The target is a bacterial O-acetyl-ADP-ribose deacetylase.

Target sequence: MASIEVIQGDITTLSLDAIVNAANKCMLGGGGVDGAIHRAAGPQLLEACRAVPIVRGDVRCPTGECRITPGFNLPARYVIHTVGPVWDGGGYGEREQLASCYRNALSIAASHKLKTIAFPAISCGVYGFPIDEASRISITTIRHFFETSPSTVQTVTLVAFNDELFRQWKETLAM

Starting minibinder sequence: SDAEDRRKRAEIHALNAAVLEGDLPPEERDRYMERMYSLEIDLNRDDPDGREAIELARAAFRAQREREERERRRR

All the structures here are computed, and every effect on binding is inferred from those models rather than measured.

The first design makes the replacement M33V in the binder's second helix, and this variant will presumably bind far more weakly than the starting design, our initial baseline. M33 lies against P43 and Q44, on a helix of the target. With valine there, the complex can no longer be modelled reliably, so there are no new contacts to read. Valine is short, branches close to the backbone and is less comfortable in a helix, so it probably cannot cover the surface that methionine reaches.

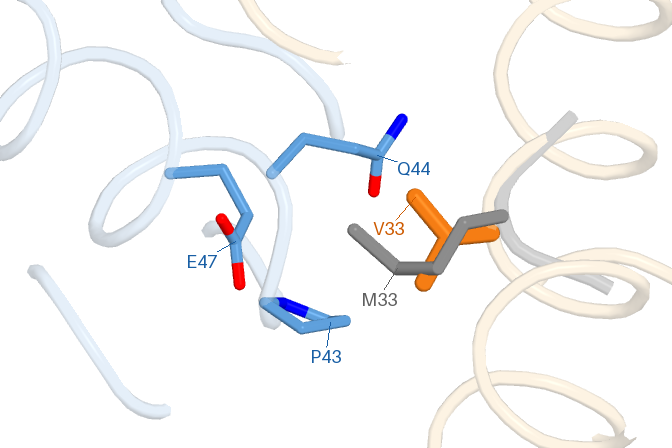
M33V near target P43, Q44 and E47, with the old side chain in gray, the new one in orange and the target's residues in blue. These views use one predicted model apiece and draw its polar contacts as dashes; the text counts only contacts that most of the models share.

I12H, in the binder's first helix, appears in the prediction to impair binding severely. I12 only grazes N73 in a target loop, yet the histidine variant has no dependable placement on the target. So slight a contact does not explain so large an effect, though a polar ring may fit poorly where an aliphatic side chain sat.

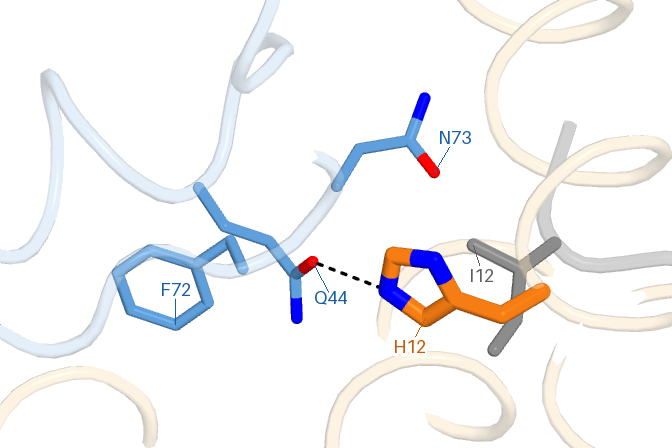
I12H beside target Q44, F72 and N73.

With G50L, in the binder's third helix, predicted affinity increases greatly. Glycine has no side chain to offer and hardly reaches target Y78. Leucine settles against P70, R77 and Y78, and a backbone hydrogen bond to Y78 forms as well. The proline ring, the tyrosine ring and the arginine's aliphatic stem make a good seat for a hydrophobic group, and the likely gain is from filling it. Leucine should also steady the helix better than glycine. This design becomes the baseline.

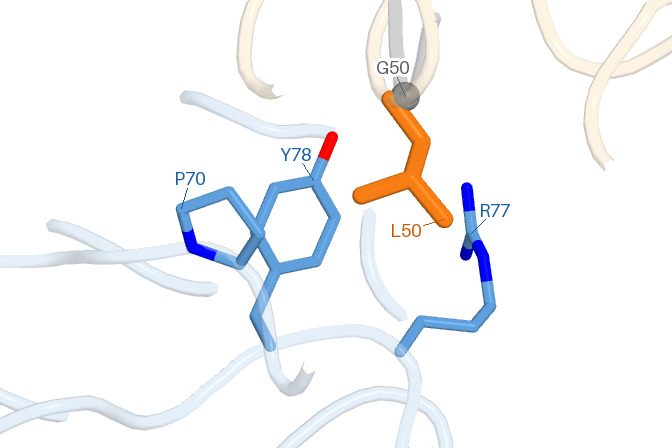
G50L with target P70, R77 and Y78.

The next design combines Y37R and E40N in the second helix, and is expected to bind much more weakly than the baseline. Binder Y37 rests against target Q44 and F72, while binder E40 hydrogen-bonds to Q44 and also touches F72. After the replacements, no trustworthy arrangement of the complex emerges. Trading an aromatic ring for a positive charge and shortening its neighbor could each disturb this patch, but we cannot tell which matters more.

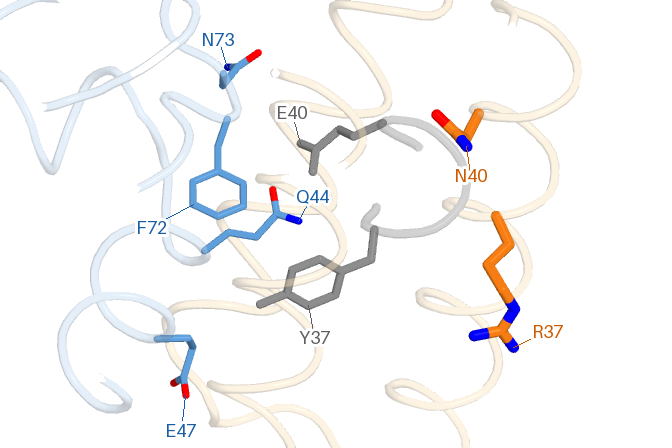
Y37R and E40N near target Q44, E47, F72 and N73, with the variant superimposed on the earlier design's pose.

M33L together with M36A, again in the second helix, appears to impair modelled binding. In the baseline, binder M33 spans target P43, Q44 and E47, whereas leucine keeps only P43. Binder M36 leans on Q44, which alanine scarcely reaches. The hydrogen bond from binder E40 to Q44 also goes, and a new contact between binder N16 and P43 evidently does not compensate. The shorter side chains seem to leave Q44 poorly covered. That agrees with M33V in suggesting that reach matters at position 33, although here the two replacements cannot be separated.

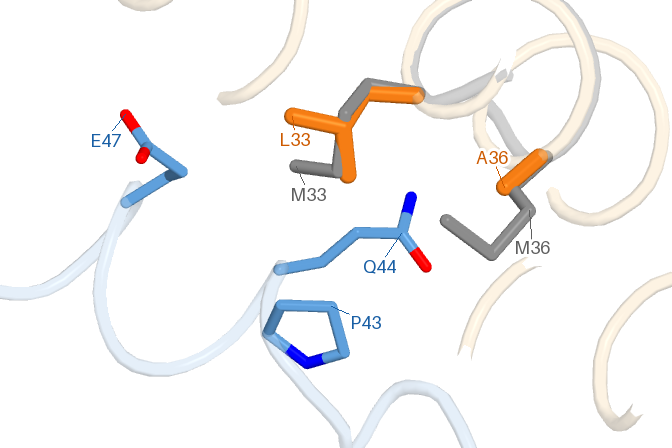
M33L and M36A facing target P43, Q44 and E47.

With D49E, in the third helix, predicted affinity is maintained. The aspartate just brushes target Y78, and the longer glutamate brushes both Y78 and H112. The charge is the same and neither makes a substantial contact, as one would expect of a position on the rim. The baseline keeps D49.

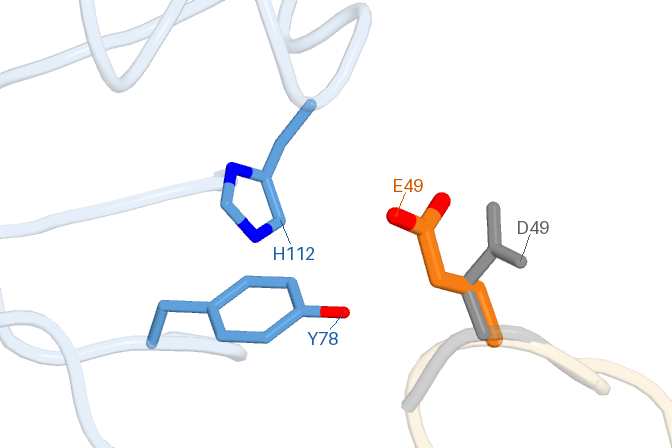
D49E beside target Y78 and H112.

The design carrying R29Y in the second helix and A53F in the third will presumably bind on a par with the baseline. Binder R29 forms a salt bridge with target E47, which tyrosine exchanges for a hydrogen bond. Binder A53 is only marginally in touch with P70 and Y78, while phenylalanine spreads over target I68, T69, P70 and Y78. Binder I12 also closes on N73. The added packing may offset the lost charge pair, or both changes may matter little. Neither is kept.

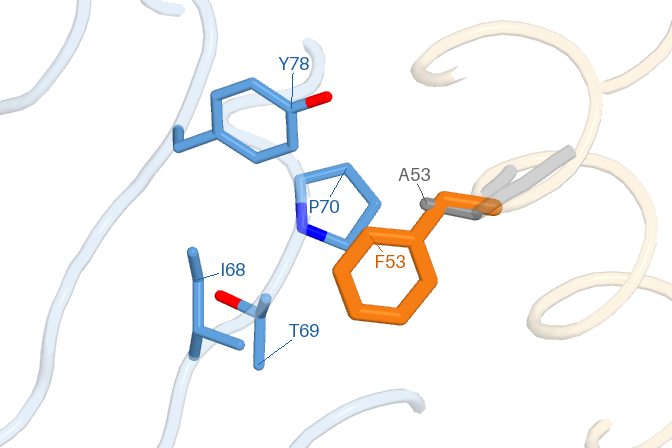
A53F with target I68, T69, P70 and Y78.

E40Q appears to have essentially no effect on computed binding. Glutamine preserves the glutamate's hydrogen bond to target Q44 and its contact with F72. It adds a hydrogen bond to target N73, but binder H13 loses its own bond to that residue, so N73 in effect changes partners. The negative charge at binder position 40 thus seems dispensable when length and hydrogen bonding are retained. The baseline is unchanged.

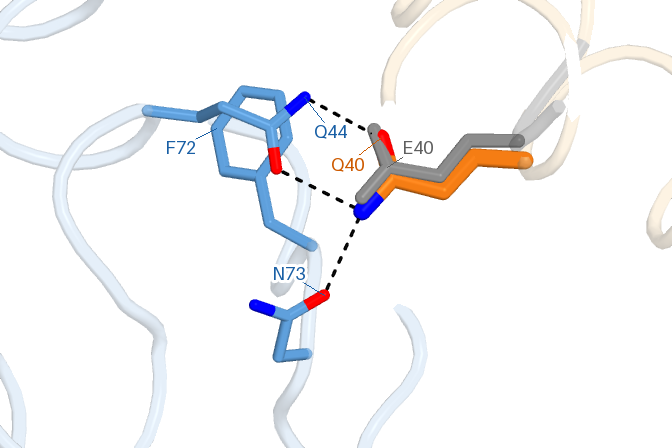
E40Q among target Q44, F72 and N73.

With M36L in the second helix and Q64I in the third, predicted affinity increases. Binder M36 contacts target Q44, and leucine contacts both Q44 and P43. Binder Q64 has no consistent partner, whereas isoleucine lies against target R50 and A51, where an alanine methyl and an arginine stem suit a nonpolar group. The first helix also engages more, with I12 against target N73 and N16 against G42 and P43, although binder E40 gives up its hydrogen bond to Q44. Broader nonpolar packing is a plausible cause, but neither replacement can be credited alone. Both join G50L in the new baseline.

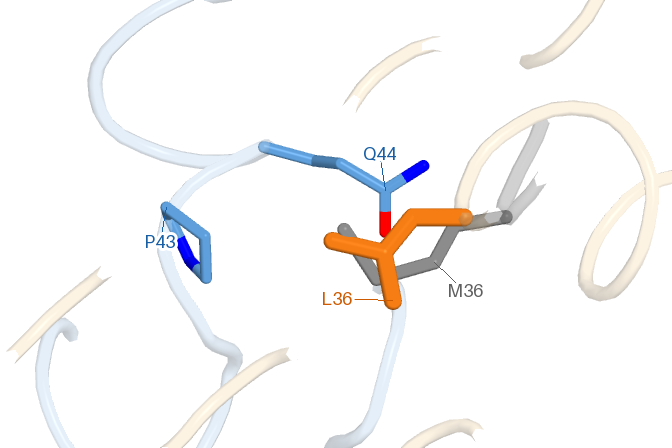
M36L with target P43 and Q44.

Pairing L50F with A57M in the third helix gives a variant expected to bind far more weakly than this baseline. Binder L50 sits on target P70, R77 and Y78, but the phenylalanine finds no stable contact. Binder A57 lies against F72, while methionine meets target A48 instead. The whole binder shifts, losing the contacts of its I12 with N73 and its E40 with F72, along with the salt bridge from its E68 to target R50. One or both larger side chains are probably too bulky for the original fit.

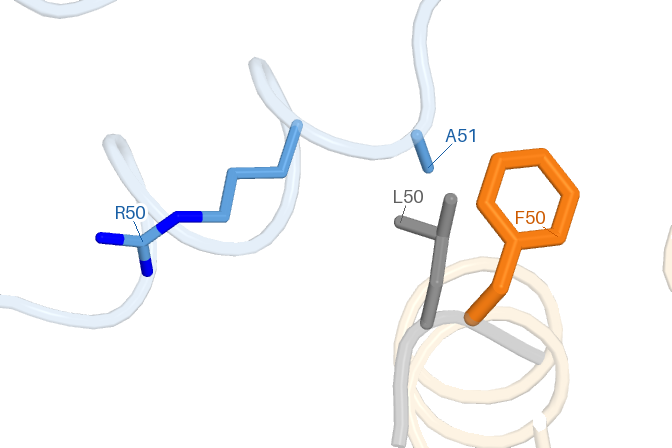
L50F with target R50 and A51, the old binder superimposed on the new pose.

D47N, in the loop before the binder's third helix, combined with A60F within that helix, appears to impair predicted binding strongly. Binder D47 makes a salt bridge with target R77, and the neutral asparagine is left with only a glancing contact. Phenylalanine at position 60 does press against target A51, which alanine hardly touched. However, binder I64 comes away from target R50 and A51, and binder Y37 from F72. The ring may be crowding out existing packing while the loop loses its electrostatic anchor, and either could account for the drop.

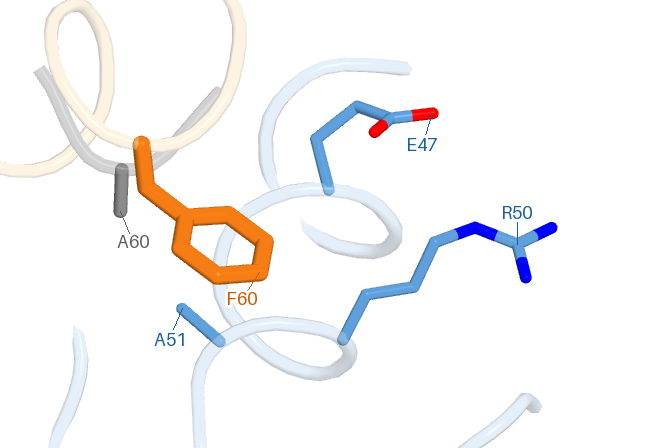
A60F near target E47, R50 and A51.

With L20Y in the first helix and D49E once more, modelled affinity is maintained. Binder L20 rests on target P43. Tyrosine extends across R39, G42 and P43 and hydrogen-bonds to the backbone of H38 and G42, while binder N16 loses its contact with G42. E49 again only skims Y78 and H112. Since D49E was neutral earlier, the tyrosine is probably near neutral too, perhaps because its new hydrogen bonds merely replace bonds to water. Neither replacement is carried forward.

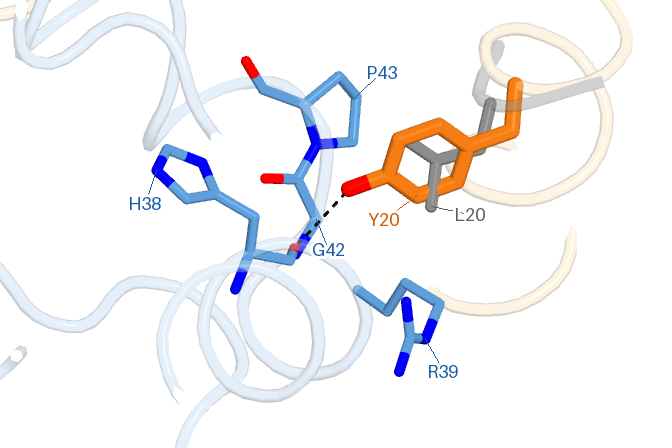
L20Y with target H38, R39, G42 and P43.

The I12V variant will presumably bind about as well as the baseline. Valine keeps the isoleucine's contact with target N73, though binder Y37 slips off F72. Set beside I12H, this suggests that the position tolerates a slightly smaller aliphatic side chain much better than a polar ring. I12 stays.

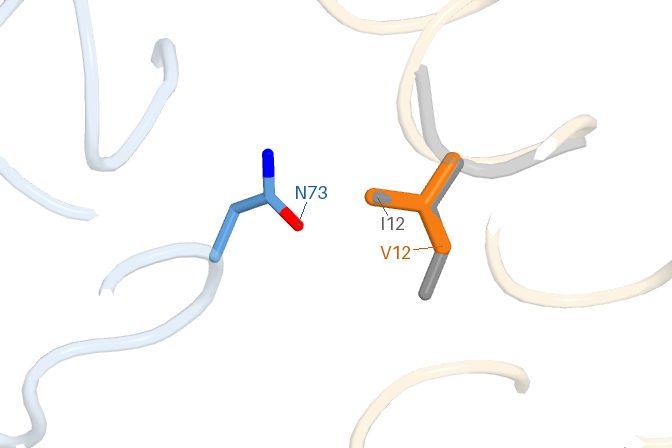
I12V beside target N73.

F61Y, in the third helix, appears to leave predicted binding unchanged. Both rings lie against target E47, and the added hydroxyl picks up no hydrogen bond to the target. The shared ring presumably does the work, and the baseline retains F61.

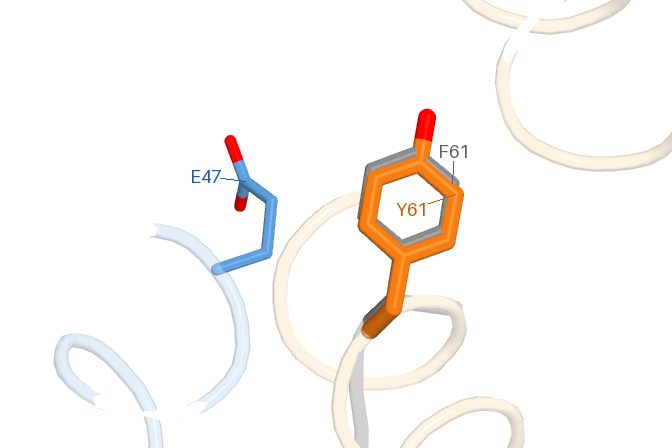
F61Y against target E47.

With N16F, in the first helix, predicted affinity decreases sharply. Binder N16 tucks against target G42 and P43, and with phenylalanine the models no longer settle on a credible complex. A glycine lets a partner come very close to the target's backbone, so there is probably no room for a large ring.

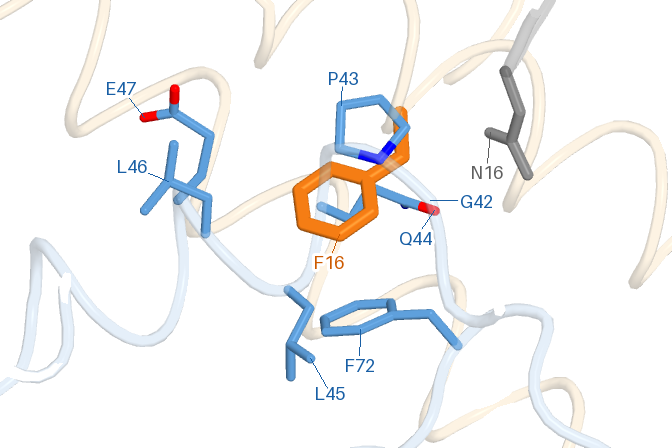
N16F near target G42, P43, Q44, L45, L46, E47 and F72, with the variant superimposed on the earlier design's pose.

The best design overall carries G50L, M36L and Q64I. Its interface is modelled with confidence, and it is predicted to bind far better than the starting design.

Final sequence: SDAEDRRKRAEIHALNAAVLEGDLPPEERDRYMERLYSLEIDLNRDDPDLREAIELARAAFRAIREREERERRRR

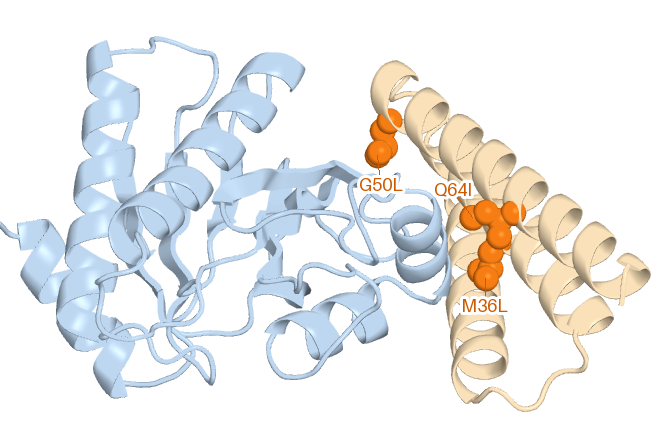
The final complex, with the target in pale blue, the binder in pale orange and the side chains that differ from the start as orange spheres.

What the predictions favor against this target is nonpolar packing of the appropriate size. The clearest case is leucine at binder position 50, against target P70, R77 and Y78, with binder I54 alongside on P70. Around target P43 and Q44, they favor a long methionine at 33 and leucine at 36, supported by the binder's V19, L20 and compact N16. Target F72 is covered by binder Y37, A57 and a glutamate or glutamine at 40. Target N73 takes a hydrogen bond from H13 and an isoleucine or valine at 12. Phenylalanine or tyrosine at 61 suits target E47, and isoleucine at 64, introduced together with L36, covers target R50 and A51. Salt bridges flank this packing, from binder D47 to target R77, R29 to E47 and E68 to R50, though the R29 bridge may be replaceable.

The predictions argue against valine at 33, histidine at 12 and a large ring at 16. They also disfavor, as pairs, shortening 33 and 36, putting arginine at 37 with asparagine at 40, enlarging 50 and 57 beyond leucine and alanine, and neutralizing 47 while adding bulk at 60. Extra contacts around positions 20, 49 and 53 bring no predicted gain in these designs, so added bulk seems to pay only where it fills an open patch without displacing what already fits.